Editing a nanobody against a Ruminococcus DUF7716 protein

The target, a DUF7716 domain-containing protein from Ruminococcus (possibly just one domain of it): MLKDRILTFEELIKELLSVYNDDGEIVDDGWTVYYKDVKKIKKTTECCISDSIIVTDDDEEVYPSFAVQNDMDSYVTDEIIVDVITEYLMEKSKPTVNQLIDAINYYLENDCFIYVEADDNAYKKPQIVIEKEITDKRVLMKIRKAFSLEIPLGEFVEQTRNIPYIIDVKLTLPEAKRIVKNNELKDYVTVKF

The starting binder, a 118-residue nanobody: QVQLQESGGGLVQAGGSLRLSCAASGTSIILYWMGWYRQAPGKERELVAGINPVNITNYADSVKSRFTISRDNAKNTVYLQMNSLKPEDTAVYYCAAVSVDDSDRLYWGQGTQVTVSS

Predicted structure:
């Protein structure tokens, strides 16, 4: 992501859409969107992309200098804005920029994704799969904890002897991939369609 | 603004394969939903496959697992790989595009004929 320049949210959305890879991901991370505090974000709302916010040991938020210089005192993280866009596009095949901005505003207000009625040819939901038998019970405990599974550990160990095993959780694609990355589970868990 | 030109149609035996191409000009398709429609004689035009700007795809039930839509933004081109073709796939195939800026404007190509013989 090219940082430290003034964009409108319209320009931002279009740039984000242009950098998805063939797997439907934006792999570039460690950035944050900054903007002037407004009740509702609009296509014309000015913003910038800069380094992620720094939180000190005293819970102070330290904004990047470019954001400070431009009076940008609100932010949305790369994780949140990408999750909102990606989840919306899983359900709606032909979105507009305004619809994506509305979805962002909804998430910022409600801390949940906006409801979208899926198209008639709705996409399949992503699957979270263990493709190979895992004999190390410590790895299985790690998976159970990472995905917050309610299944008893003994039952989980028994069930995962049957490969492939589908982890049945209600997660978005970005959420599932983040859990795999953050818990170092890429050798054990595959997120696929 | 965007202009679409299909190619790759023709006559093929049942069970055969074809690859359709849709070359776009006038603007980049990177921010477009792209789709393939088909229209058989006496039938309504129907969506066959779509691909959005982030490469999420959808398919009509009648072509799932046999057809694959893909895009190459560097070449400004969309493809439809059609495998295991059946006589009922016989139709004129149209490329279509919708911008994220204006969902009311649907751009169409001229169409390419696909004929699948028994």

The site combined helical target residues, including Lys14, Leu17, Ser18, Leu89, Met90 and Val97, with loops around Tyr20, Lys94 and Tyr123. The nanobody's CDR1 lay against Lys14, Leu17, Ser18, Ser93 and Lys94. CDR2 covered Tyr20 to Asp22, Leu89, Met90, Asn121 and Tyr123, while CDR3 reached Lys14, Lys94 and Val97.

All structures and outcomes here were computed, and none was confirmed by experiment. Each mutant was made from the best design so far, called the parent, and compared with it. Residues are numbered sequentially along each chain, with no antibody numbering scheme.

1. Applied to the parent, Ser103→Thr in CDR3 was predicted to disfavor binding. The serine had only grazed the target's Thr96, and the threonine made no consistent contact. The binder's Val100 also stopped packing against target Val97, so the added methyl group may have disturbed the loop. The edit was dropped.

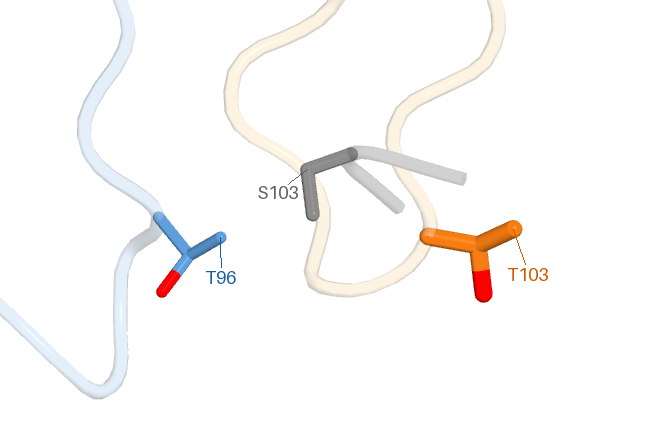
Ser103→Thr near target Thr96, with the old side chain in gray, the new one in orange and target residues in blue. These views use one predicted model apiece and draw its polar contacts as dashes; the description keeps to bonds found in a majority of the models.

2. According to the prediction, Trp33→Ser in CDR1 made the binder far worse at holding the target. The tryptophan had rested against the target's Ser93 and Lys94, and without it no reliable complex emerged. A broad ring can cover the aliphatic stem of a lysine, and serine was probably much too small to stand in. Trp33 stayed.

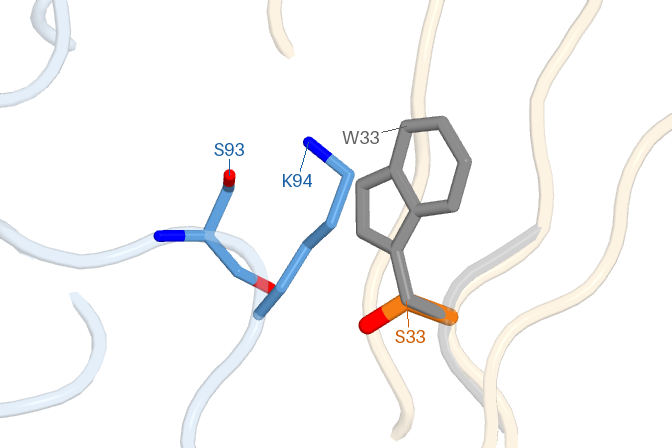
Trp33→Ser laid onto the parent's pose, beside target Ser93 and Lys94.

3. With Val100→Trp in CDR3, the modelled complex was likely much looser than the parent's. The valine had packed on the target's Val97, and their backbones had shared a hydrogen bond. The mutant could not be placed with confidence. A bulky indole plausibly kept the two chains from approaching so closely, and the valine was retained.

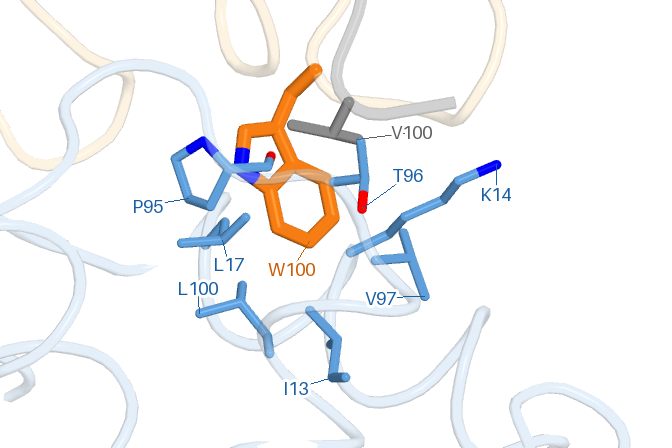
Val100→Trp among target residues including Lys14, Leu17, Thr96 and Val97.

4. Asn52→Tyr in CDR2 appeared to impair predicted binding severely. The asparagine had made only glancing contact with the target's Leu89, Ser93 and Tyr123, yet the tyrosine left the binder without a convincing pose. Light contact need not mean spare room, and the ring may simply not have fitted. The parent was unchanged.

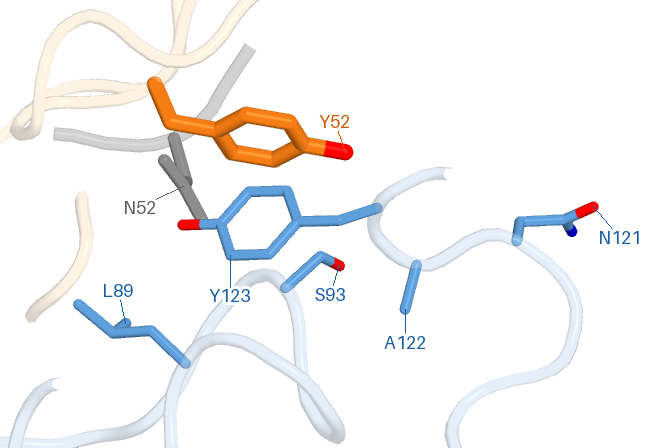
Asn52→Tyr near target Leu89, Ser93 and Tyr123.

5. The Val54→Phe mutant's computed grip on the target was far looser than before. This CDR2 valine had nestled against the target's Tyr20 and Leu89, whereas the mutant had no dependable placement. Phenylalanine is also hydrophobic, which suggests that the size or rigid shape of its ring was the trouble. It was discarded.

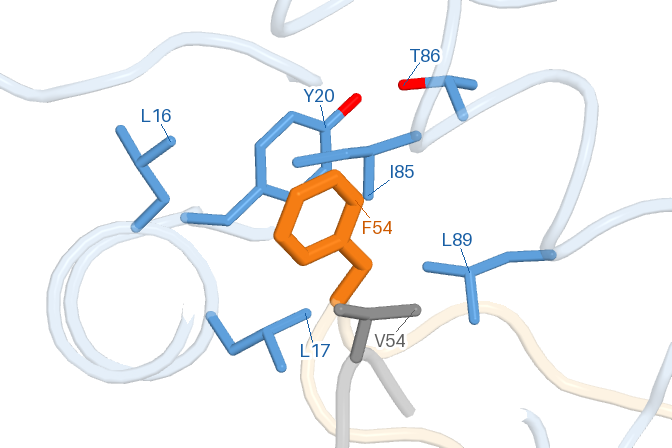
Val54→Phe near target Leu17, Tyr20, Thr86 and Leu89.

6. After Ile30→Asn in CDR1, together with Asn55→Tyr and Thr57→Gln in CDR2, predicted binding was better than the parent's. Position 30 went from packing on the target's Ser18 to just brushing Leu17 and Ser18. Position 55 gave up a hydrogen bond to the backbone of target Asn21, but its new ring lay along Tyr20, Asn21 and Asp22, where the asparagine had packed only on Asp22.

Position 57 traded a faint contact with target Tyr123 for one with Phe193, which the binder's Ile56 now also packed against. The wider coverage by CDR2 could explain the gain, though this mutant could not separate the edits. All three went into the new parent.

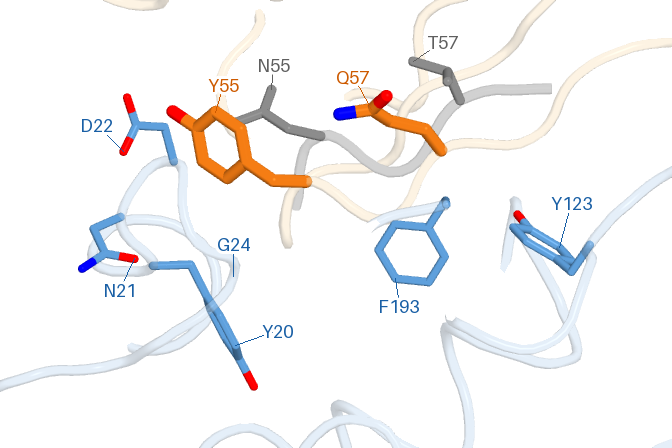
Asn55→Tyr and Thr57→Gln with target Tyr20, Asn21, Asp22, Tyr123 and Phe193.

7. Applied together, Val54→Asp in CDR2 and Val98→Ile and Asp101→Glu in CDR3 strongly disfavored binding in the prediction. In the parent, Val54 had packed on the target's Tyr20 and Leu89, Val98 had packed on Lys94, and Asp101 had formed a salt bridge with Lys14 while sitting near the like-charged Glu10. The mutant gave no trustworthy pose. Putting a charge against a hydrophobic patch at position 54 was a natural suspect, but either CDR3 edit could have contributed. None was kept.

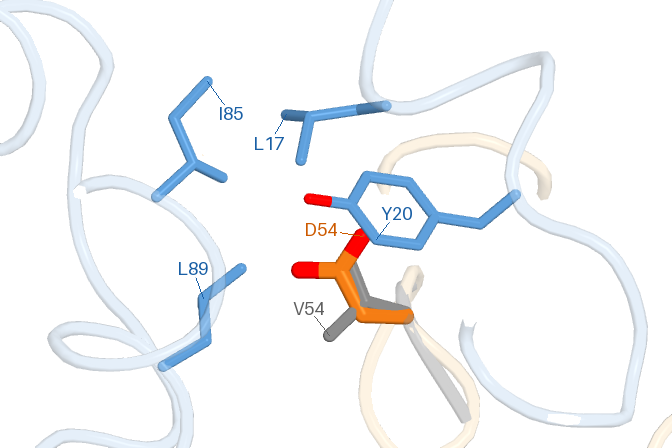
Val54→Asp laid onto the parent's pose, near target Leu17, Tyr20, Ile85 and Leu89.

8. According to the prediction, Tyr55→Gly in CDR2 with Val100→Ile and Ser103→Pro in CDR3 left the binder much worse at holding the target, and the pose shifted. Gly55 lost the tyrosine's contacts with target Tyr20, Asn21 and Asp22, and Pro103 lost the contact that serine made with Lys94 in this parent. Ile100 lay on the target's Lys14, Leu17 and Ser18, without the valine's packing and backbone bond to Val97.

The binder's Leu31 came off target Lys14 and Leu17, while its Pro53 picked up Tyr20. With so much rearranged, no single edit could take the blame, and all were dropped.

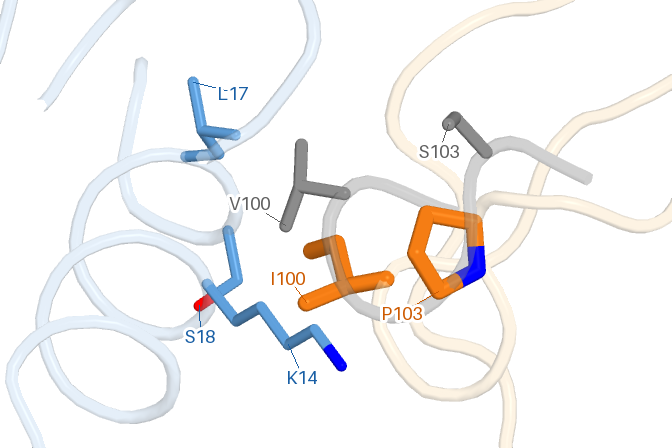
Val100→Ile and Ser103→Pro with target Lys14, Leu17 and Ser18, the old binder laid onto the new pose.

9. The complex bearing Tyr59→Arg in CDR2 was predicted to be looser than the parent's. The tyrosine had only skimmed the target's Lys124, and the arginine found no lasting partner. The binder's Ile56 also lost its packing on target Phe193. The ring may have helped support CDR2, or a positive charge may have been unwelcome near the lysine. Tyr59 stayed.

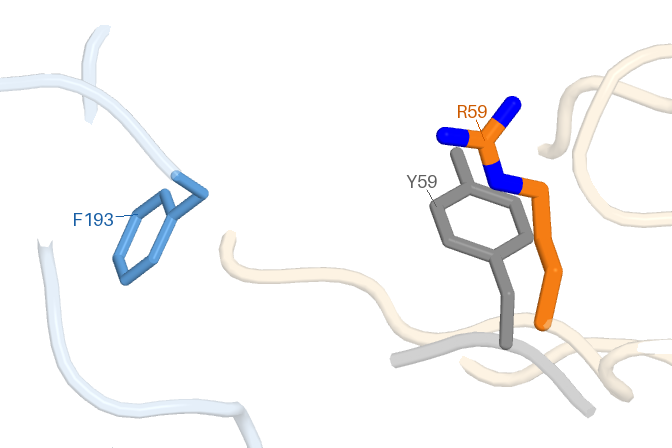
Tyr59→Arg with target Phe193.

10. Trp33→Phe in CDR1 appeared to impair modelled binding. Phenylalanine still packed on the target's Ser93 and Lys94, and contacts even formed elsewhere, between binder Lys64 and target Lys124 and between binder Val100 and target Leu17. The contacts alone therefore did not explain the loss. Since serine had done greater damage here, the position seemed to reward a large aromatic surface. Tryptophan was kept.

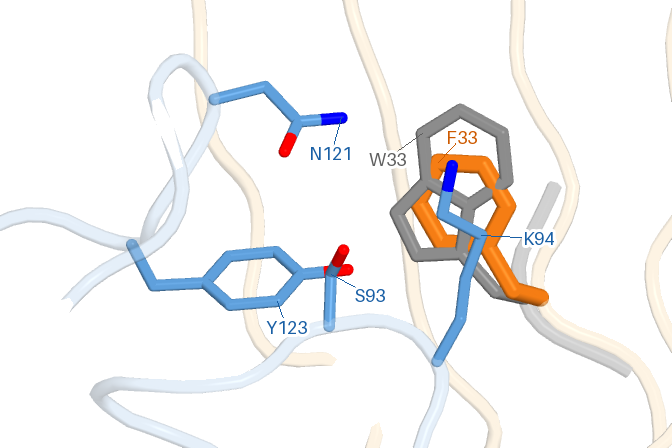
Trp33→Phe with target Ser93, Lys94, Asn121 and Tyr123.

11. The Tyr59→Phe mutant's predicted grip was about as tight as before. The tyrosine had lightly touched the target's Lys124, and phenylalanine did the same with Ala122 and Lys124. The hydroxyl thus seemed dispensable, and the contrast with arginine pointed to a preference for an uncharged ring. With nothing gained, the parent stood.

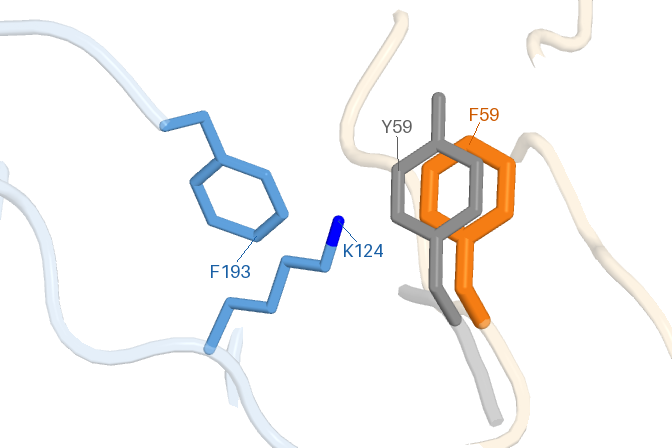
Tyr59→Phe with target Lys124 and Phe193.

12. Computed binding after Val54→Ile in CDR2 was better than the parent's. Isoleucine preserved the packing on the target's Tyr20 and Leu89 and reached Thr86 as well. It keeps valine's branched, nonpolar character and adds just one carbon, apparently filling a small space that could not accommodate phenylalanine. This mutant became the parent.

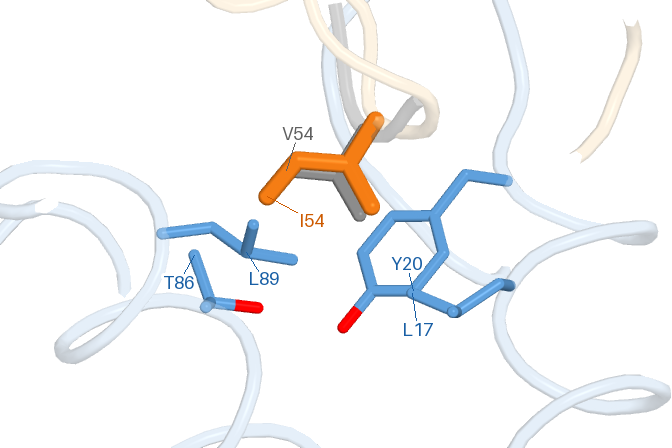
Val54→Ile with target Leu17, Tyr20, Thr86 and Leu89.

13. Applied to that parent, Pro53→Ile in CDR2 was predicted to be binding-neutral. The proline's marginal contact with target Leu17 became real packing. The binder's Leu31 also gained target Ser18, and its Asn52 gained Ser93. Why these contacts brought no benefit was unclear, though losing proline's backbone rigidity may have offset them. The edit was not carried forward.

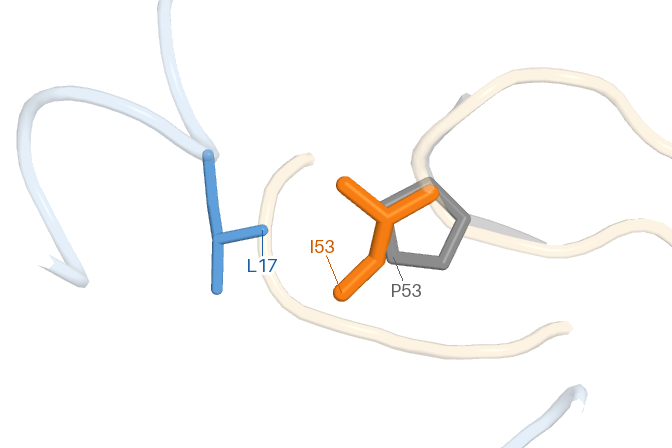
Pro53→Ile beside target Leu17, the old binder laid onto the new pose.

14. According to the prediction, Asn30→Ile in CDR1 made the binder better at holding the target. This restored the starting residue, turning a faint contact with the target's Ser18 back into packing. The nonpolar side chain presumably sat better against the helix. It also suggested that mutant 6 had improved despite Ile30→Asn, through one or both of its CDR2 edits. Ile30 joined the parent.

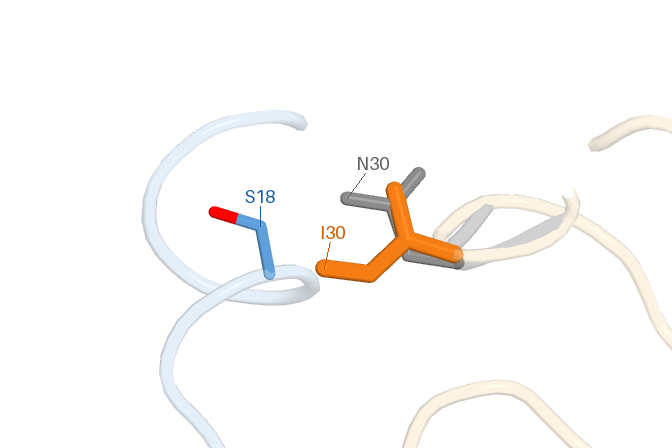
Asn30→Ile beside target Ser18.

15. With Asn58→Glu in CDR2, the modelled complex was likely about as tight as the parent's. The asparagine had hydrogen-bonded to the backbone of the target's Asn121. Glutamate bonded to Ser93 instead, and both side chains packed on Asn121. Exchanging one polar contact for another seemed to be an even trade, so Asn58 remained.

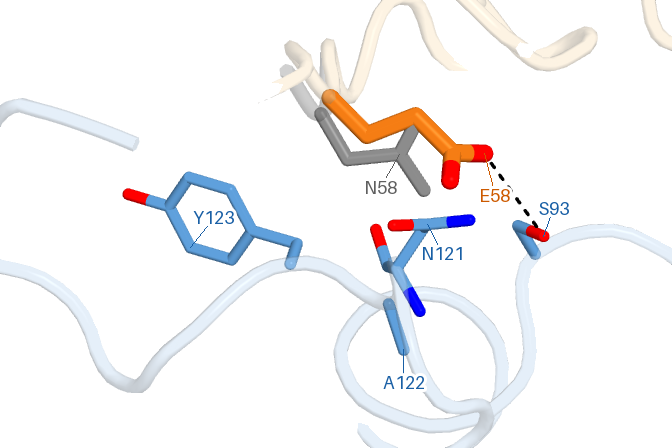
Asn58→Glu with target Ser93, Asn121, Ala122 and Tyr123.

16. Tyr59→Phe, tried on this newer parent, appeared to have no real effect on predicted binding. Here the tyrosine just grazed the target's Asn121, and the phenylalanine had no regular contact at all. As in mutant 11, the hydroxyl seemed to add little at this edge of the interface. The parent kept its tyrosine.

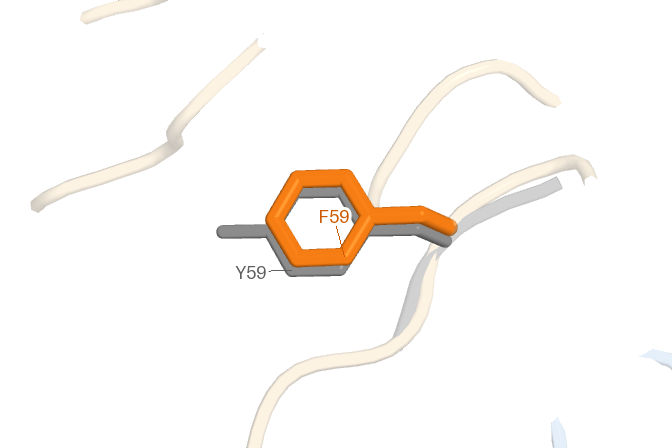
Tyr59→Phe, with no target residue close enough to be drawn.

17. The Pro53→Ile mutant, now with Ile30 in place, had a computed grip much like the parent's. Proline had brushed the target's Leu17 and Tyr20, while isoleucine packed on Leu17. The binder's Asn52 gained target Ser93, and its Val100 gained Thr96. Once more the added contacts did not translate into an advantage, and Pro53 stayed.

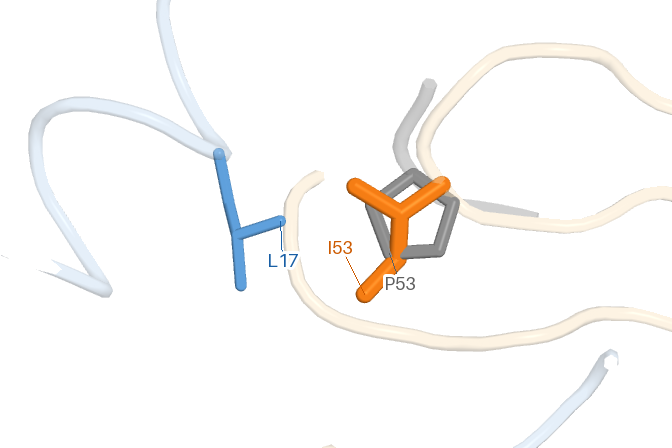
Pro53→Ile beside target Leu17.

The best design overall was mutant 14, which differed from the start by Val54→Ile, Asn55→Tyr and Thr57→Gln, all in CDR2. It was predicted to bind far better than the starting nanobody, with a confidently modelled interface.

Its sequence: QVQLQESGGGLVQAGGSLRLSCAASGTSIILYWMGWYRQAPGKERELVAGINPIYIQNYADSVKSRFTISRDNAKNTVYLQMNSLKPEDTAVYYCAAVSVDDSDRLYWGQGTQVTVSS

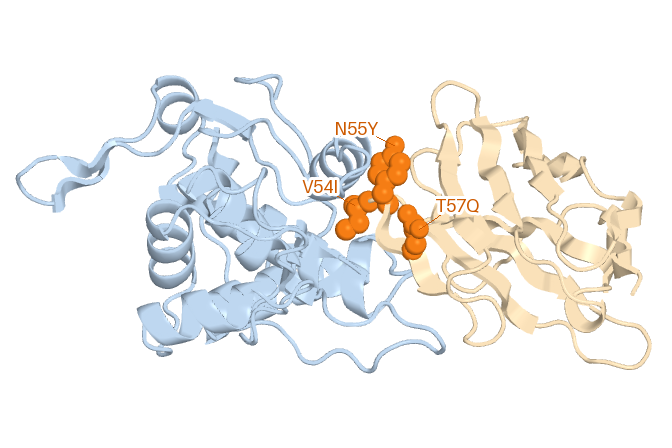
The final complex, with the target in pale blue, the binder in pale orange and the side chains that differ from the start as orange spheres.

So what did this target want from a binder? In CDR1, the predictions favored a large aromatic at position 33, with tryptophan the best of those tried against the target's Ser93 and Lys94. They also favored isoleucine over asparagine at position 30, against target Ser18. Beside it, the binder's Leu31 covered target Lys14 and Leu17, although it was never edited.

In CDR2, they favored a branched aliphatic residue at position 54, with isoleucine fitting the target's Tyr20, Thr86 and Leu89. Tyr55, lying on target Asn21 and Asp22, was favored together with Gln57, but their shares were never separated. The small, polar Asn52 ended up hydrogen-bonded to the backbone of target Leu89, and the unedited Ile56 packed on Met90 and Tyr123. There was some freedom nearby, with proline or isoleucine tolerated at 53, asparagine or glutamate at 58, and tyrosine or phenylalanine at 59.

In CDR3, no edit tried improved on the original loop. A compact Val100 held the target's Val97 through packing and a backbone hydrogen bond, and Ser103 did better than threonine. Val98 on target Lys94 and the salt bridge from Asp101 to target Lys14 also persisted, though neither was tested alone.

The predictions argued against bulky rings at binder positions 52, 54 and 100, a smaller side chain at 33, arginine at 59 and, less certainly, a negative charge at 54. They favored keeping the existing anchors and extending the packing in small steps.